# Designing a nanobody against a DUF2188 protein

The target is a DUF2188 domain-containing protein from Rhizobiaceae.

Target sequence: MPNFNYKRAAGIYSGKTTFRSASAPRYRRFETAAEAVQFAVEELSGATQRGCVLEMDELRLNHTQIVELYESAAFPLARRER

Starting nanobody, numbered sequentially: QVQLVESGGGLVQAGGSLRLSCAASGFIFSEAPMAWYRQAPGKQRELVAAIMSSGLTVYADFVKGRFTISRGNAKNTVYLQMNSLSVEDTAVYYCATRLRLPSGRHETYWGQGTQVTVSS

Here is the predicted structure of the unmutated complex.
Amino acid sequence: MPNFNYKRAAGIYSGKTTFRSASAPRYRRFETAAEAVQFAVEELSGATQRGCVLEMDELRLNHTQIVELYESAAFPLARRER
Amino acid sequence: QVQLVESGGGLVQAGGSLRLSCAASGFIFSEAPMAWYRQAPGKQRELVAAIMSSGLTVYADFVKGRFTISRGNAKNTVYLQMNSLSVEDTAVYYCATRLRLPSGRHETYWGQGTQVTVSS
Repeated sequence: MPNFNYKRAAGIYSGKTTFRSASAPRYRRFETAAEAVQFAVEELSGATQRGCVLEMDELRLNHTQIVELYESAAFPLARRER
Repeated sequence: QVQLVESGGGLVQAGGSLRLSCAASGFIFSEAPMAWYRQAPGKQRELVAAIMSSGLTVYADFVKGRFTISRGNAKNTVYLQMNSLSVEDTAVYYCATRLRLPSGRHETYWGQGTQVTVSS
């Protein structure tokens, strides 16, 4: 079972595909999963943030799990003021 | 008041195993992330492993599959099973948790640590 690693590359899928939209979710790749987690928490907001998914290899994490990783003592980056 | 108490450290020969425990009190354990850190003399404290309330685990690269973090929510305890130990694993091991305070700020709490010494 793959384990999460803050230092491995990861991506963020954001946005929802609906019939009216027909567009694919936006995808953004990050050199580290820590940066992806930070982006998802600090740069996304609202429904986009709540619906985003972090992908690292076969691991997929929902918004709740992303927040857990961001708020953990293990998070390796300096957090933006909240 | 938050308390974290580590145990299970000691002297072990290279290639051996140890199991660390951290007993927690003063917060809702099942809702909190838990982590193990270590600090060797002359080095900065570094993450070893973390486990989220969801069960999601994080490991440092140097662990290389040798250690396993787990939690027993019924016992308010987090564990670190350490296998295939080498002299480079010699350090004081600390349990930690980062909690959200009523003010909305976060604070990290640390145990006093348990010494692990690996002899060749």

All structures and outcomes here are computed rather than measured, so real binding may differ.

## CDR2 and its neighbors

Q: What does Val58Gln do in the binder's CDR2?

A: It is predicted to destabilize the complex. Valine rests against target Phe4 and Tyr6. Glutamine keeps Tyr6, reaches Ala74 and hydrogen-bonds to Ser72 on the target, but leaves Phe4. The new bond apparently cannot repay the lost nonpolar packing.

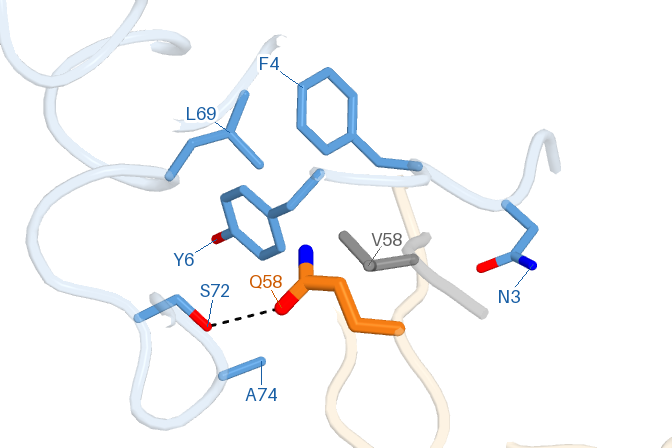
Val58Gln near target Phe4, Tyr6 and Ser72, with the old side chain gray, the new one orange and target residues blue. In every panel, a dashed line is a polar contact in that particular model; the description keeps to bonds found in a majority of the models.

Q: How do Met52Arg and Ser54Arg fare with Arg100Asn in CDR3?

A: They are predicted to be strongly deleterious. Met52 originally lies against target Glu68, Leu69 and Ser72, and Ser54 hydrogen-bonds to that glutamate. Arginines might seem suited to an acidic neighbor, but the variant cannot be placed reliably, leaving the cause unclear.

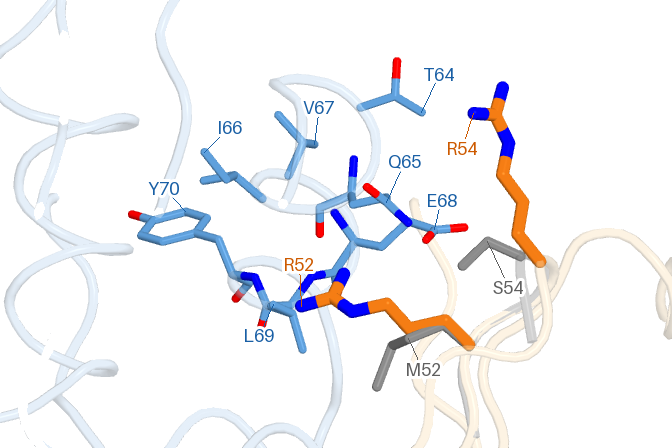
Met52Arg and Ser54Arg near target Glu68 and Leu69, overlaid on the earlier pose.

Q: What about Ser53Lys with Tyr59Lys?

A: The pair is predicted to stabilize the complex, giving the best design so far. Position 53 gives up its hydrogen bond to target Glu68. Lys59 stays against target Asn3 and adds a backbone hydrogen bond with Phe4. That pairing may help, though neither edit is tested alone.

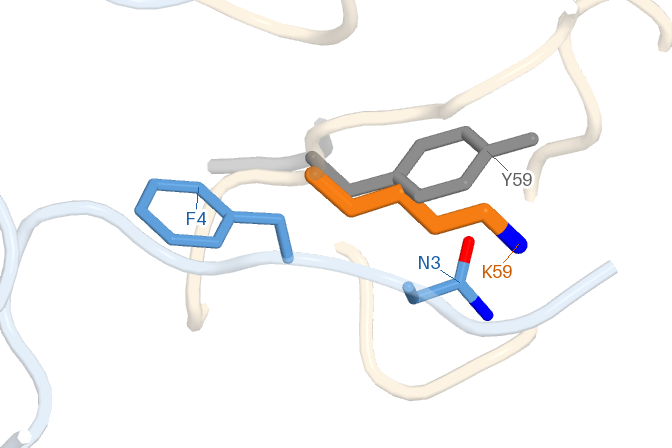
Tyr59Lys beside target Asn3 and Phe4.

Q: With both lysines carried forward, what follows from Pro33Leu in CDR1, Leu56Thr and Thr57His?

A: Marked destabilization is predicted. The original residues all meet the target: Pro33 at Ser72, Leu56 at Leu61 and Leu69, and Thr57 through hydrogen bonds to Asn3 and Phe4. No dependable structure emerges to show which change matters.

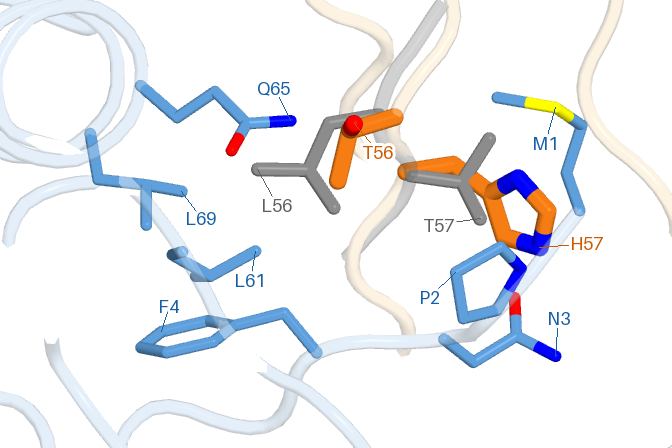
Thr57His and Leu56Thr near target Asn3, Phe4 and Leu61, overlaid on the earlier pose.

Q: What happens with Pro33Gln and Lys59Ser?

A: They are predicted to be deleterious. Gln33 adds hydrogen bonds to target Ser72, and Ser59 trades packing for a hydrogen bond to target Asn3. However, binder Arg98 leaves Ser72 and binder Arg100 loses a salt bridge to target Glu71, which may outweigh those gains.

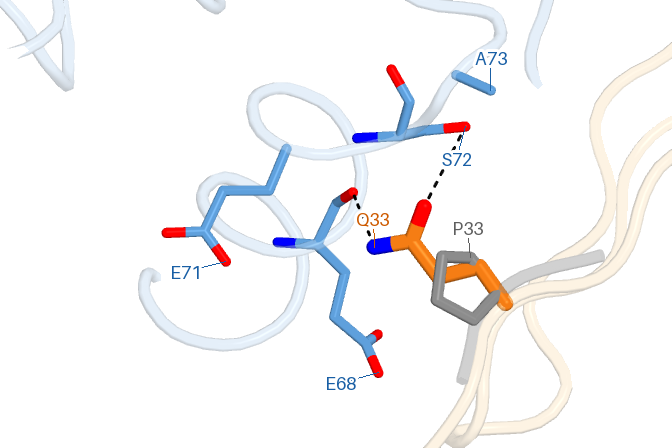
Pro33Gln beside target Glu71 and Ser72.

Q: How do two aromatics, Lys53Phe and Lys59Tyr, compare?

A: The prediction is a less stable complex. Phe53 gains packing and a backbone hydrogen bond with target Glu68, but Tyr59 loses the backbone bond to target Phe4. That loss may contribute, as may the disappearance of binder Arg100's salt bridge.

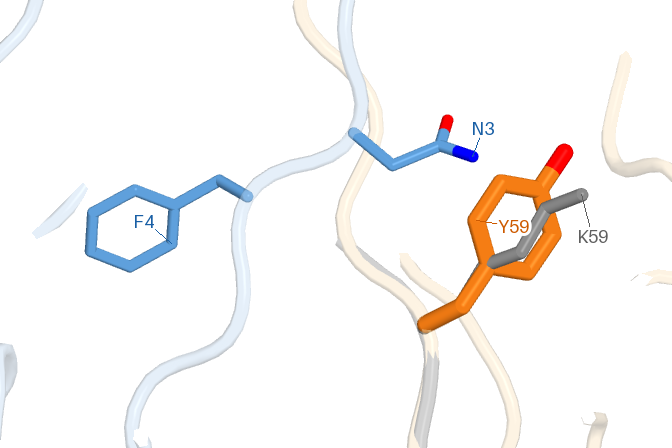
Lys59Tyr beside target Asn3 and Phe4.

## Around the target's Glu68 helix

Q: What does Ser54Asp do alone?

A: It is predicted to be deleterious. Serine's hydrogen bonds to target Glu68 give way to one with target Gln65. Aspartate also brings a negative charge close to Glu68, a likely cost in this setting.

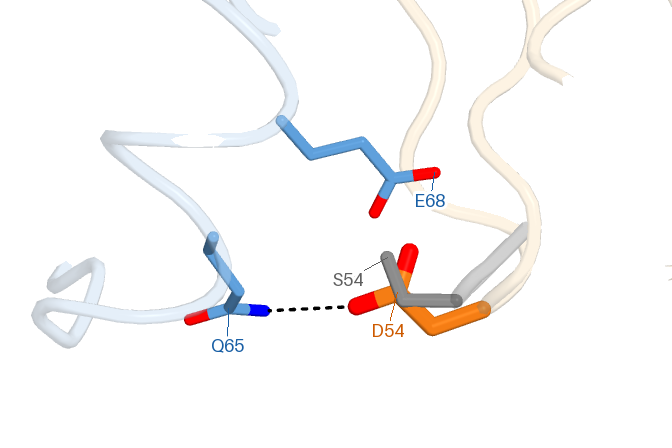
Ser54Asp beside target Gln65 and Glu68.

Q: And Ser54Leu, with His106Ser in CDR3?

A: This pair is predicted to destabilize the complex. Leucine has no hydroxyl and only grazes target Glu68, while position 106 hardly meets target Glu71 before or after. Losing Ser54's hydrogen bonds is a plausible explanation.

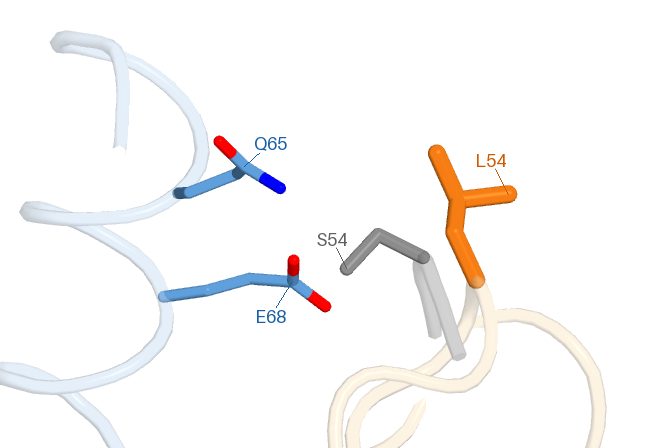
Ser54Leu beside target Gln65 and Glu68.

Q: What comes of Met52Phe and Leu56Phe, with Thr108Val in CDR3?

A: A strongly deleterious effect is predicted. Both phenylalanines keep their predecessors' partners, and Val108 settles against target Ala73. Yet binder Ser54 loses its backbone bond to target Glu68, and binder Thr57 its bond to target Asn3. The bulky rings may displace their neighbors.

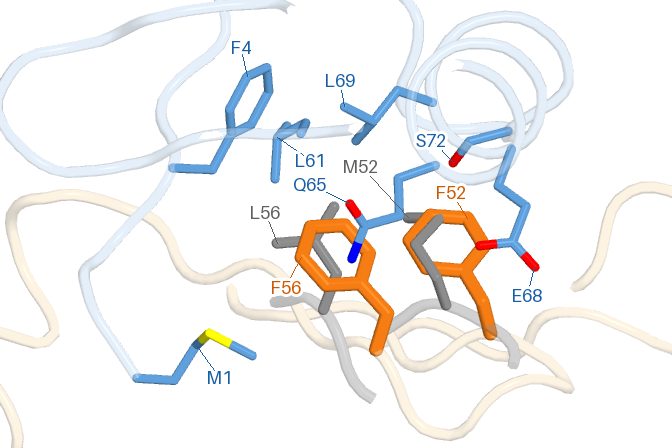
Leu56Phe and Met52Phe near target Leu61, Glu68 and Leu69.

## The target's Ser72 loop and adjoining helix

Q: What is the effect of Pro33Ala?

A: It is predicted to be beneficial and joins the best design so far. Alanine touches target Ser72 as proline does, while binder Tyr37 loses a hydrogen bond and binder Arg100 its salt bridge. The contacts do not explain the gain, although removing proline's ring may relax CDR1.

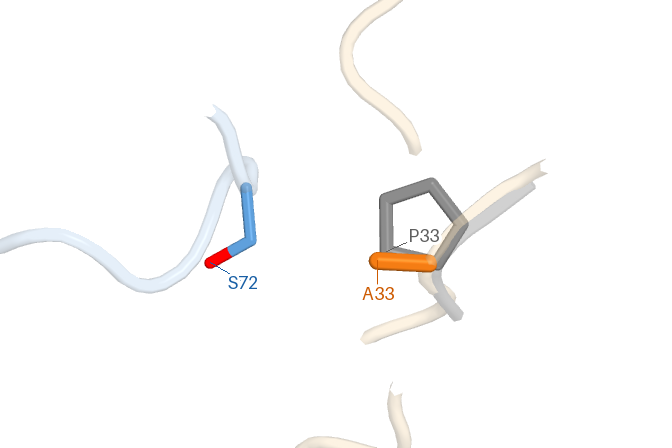
Pro33Ala beside target Ser72.

Q: How does this design respond to Ala50Met and Leu56Val in CDR2, with Thr97Ser in CDR3?

A: The edits are predicted to destabilize the complex greatly. Met50 reaches target Ser72 and Ala74, but binder Ala33 and Met52 both leave Ser72, suggesting crowding. The shorter Val56 loses target Leu69, and Ser97 gives up a faint contact with target Ala73.

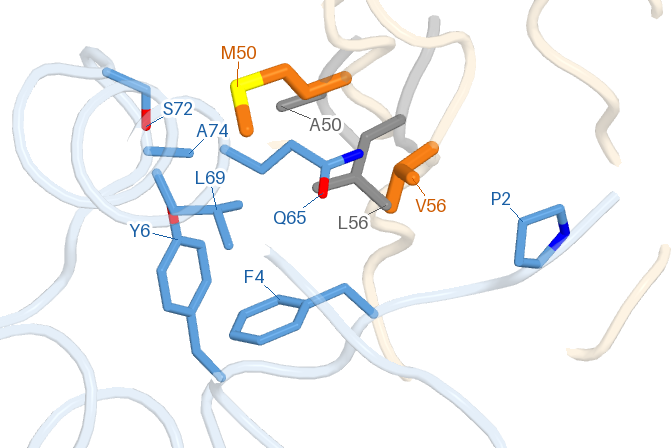
Leu56Val and Ala50Met near target Leu69, Ser72 and Ala74.

Q: What if Ser54Asp comes with Lys59Tyr and His106Phe?

A: The combination is predicted to be neutral and is not kept. Asp54 again bonds to target Gln65 instead of Glu68, and Tyr59 loses its backbone bond to target Phe4. Phe106 lies against target Glu71, which histidine only brushes, possibly offsetting these costs.

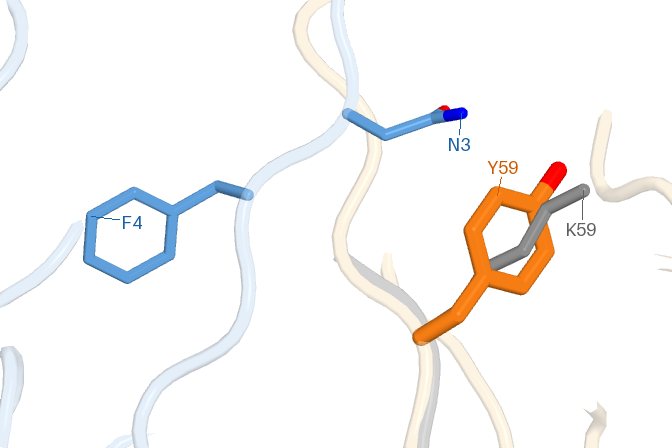
Lys59Tyr near target Asn3 and Phe4.

Q: How do Ala33His and Ala35Phe in CDR1 fare with Ser54Arg?

A: They are predicted to be severely deleterious. Large side chains replace alanines beside target Ser72 and Ala73 and the serine bonded to target Glu68. Crowding is plausible, but the modelled arrangement is too uncertain to confirm it.

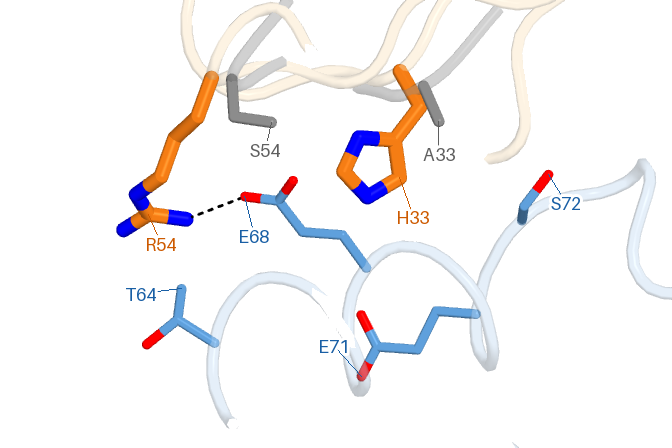
Ser54Arg and Ala33His near target Glu68 and Ser72, overlaid on the earlier pose.

Q: What does Met52Pro do?

A: It is predicted to destabilize the complex sharply. Methionine spans target Glu68, Leu69 and Ser72, whereas proline reaches only Glu68. Binder Ser54 also loses its backbone hydrogen bond there, so proline may distort the loop as well as remove packing.

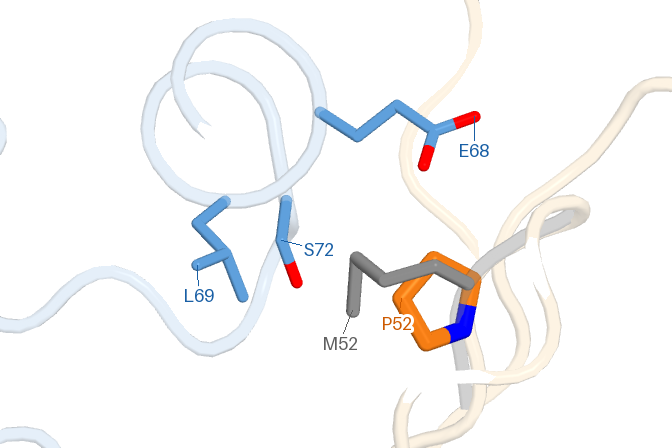
Met52Pro beside target Glu68, Leu69 and Ser72.

Q: What results from Lys53Ser, Ser54Asp and His106Phe together?

A: They are predicted to stabilize the complex, and all three enter the best design so far. Unlike lysine, Ser53 hydrogen-bonds to target Glu68 through both backbone and side chain, perhaps freeing Asp54 to engage target Gln65 despite the nearby like charge. Phe106 rests on target Glu71, binder Arg100 regains its salt bridge there, and binder Ala33 shifts from Ser72 to Glu68. No single edit can claim the gain.

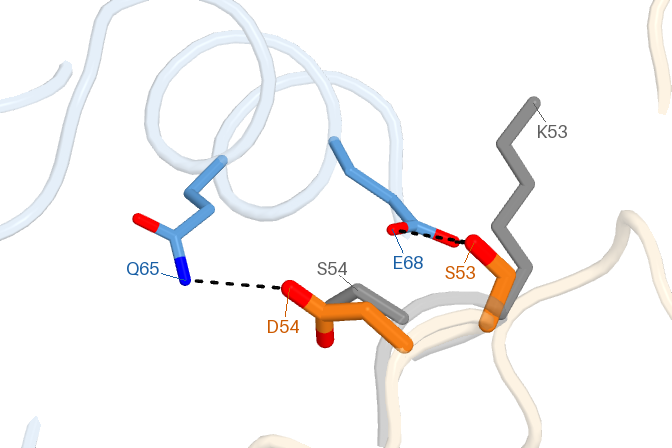
Ser54Asp and Lys53Ser beside target Gln65 and Glu68.

## CDR3 and the target's Glu71

Q: From there, what about Ala33Lys with Arg100Gln?

A: The predicted effect is strongly deleterious. Lysine adds bulk where alanine meets target Glu68, and uncharged glutamine cannot keep arginine's salt bridge to target Glu71. Either could matter, since the variant has no trustworthy placement.

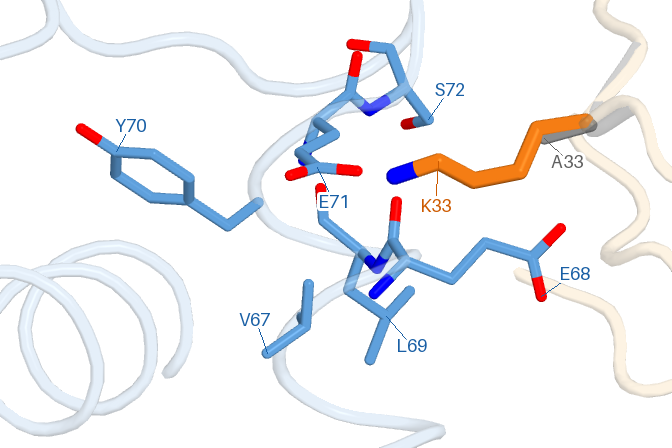
Ala33Lys near target Glu68 and Glu71, overlaid on the earlier pose.

Q: How does Leu56Val fare with Ala96Ser and Arg98Ser in CDR3?

A: A large loss of stability is predicted. Arg98 hydrogen-bonds to the target's Glu71 backbone and lies along its Ser72, Ala73 and Arg79, of which serine keeps only Ala73. Val56 loses both target leucines, while position 96 still just skims Ala73. Shortening positions 56 and 98 probably removes too much packing.

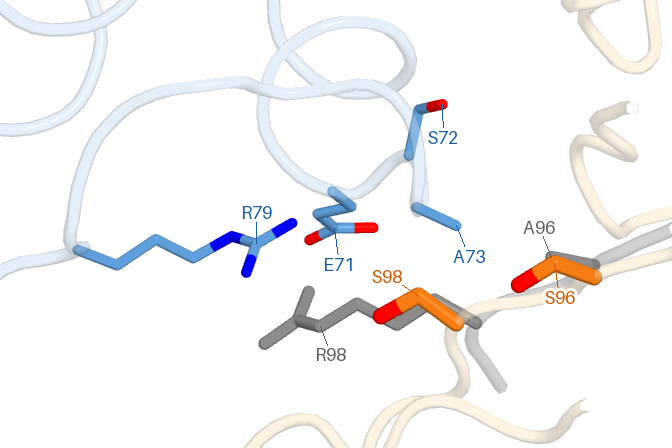
Arg98Ser and Ala96Ser near target Glu71, Ala73 and Arg79.

## The whole interface

The overall best design carries Pro33Ala, Ser54Asp, Tyr59Lys and His106Phe, with position 53 back to serine. Its complex is predicted to be far more stable than the starting one.

Final sequence: QVQLVESGGGLVQAGGSLRLSCAASGFIFSEAAMAWYRQAPGKQRELVAAIMSDGLTVKADFVKGRFTISRGNAKNTVYLQMNSLSVEDTAVYYCATRLRLPSGRFETYWGQGTQVTVSS

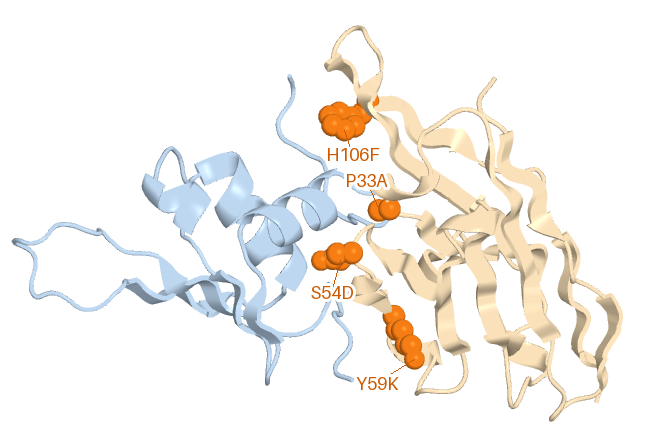
The final complex, with the target pale blue, the binder pale orange and side chains that differ from the start as orange spheres.

The predictions favor flexible, nonpolar Met52 and Leu56 over the target's Leu61 and Leu69 patch, and Val58 against its Phe4 and Tyr6. Binder Thr57 and Lys59 pair with the backbone of that phenylalanine. Target Glu68 appears to want a small hydrogen-bonding partner at binder position 53 or 54, and Asp54 is favored only in company with Ser53 and Phe106. In CDR3, the favored design has long Arg98 along the target's Ser72 loop, with positive Arg100 and aromatic Phe106 at target Glu71.

The predictions also favor keeping binder position 33 small. They argue against combinations that put rings or shorter side chains at 52 and 56 or arginine at 54, and against trading Val58's nonpolar packing for a hydrogen bond.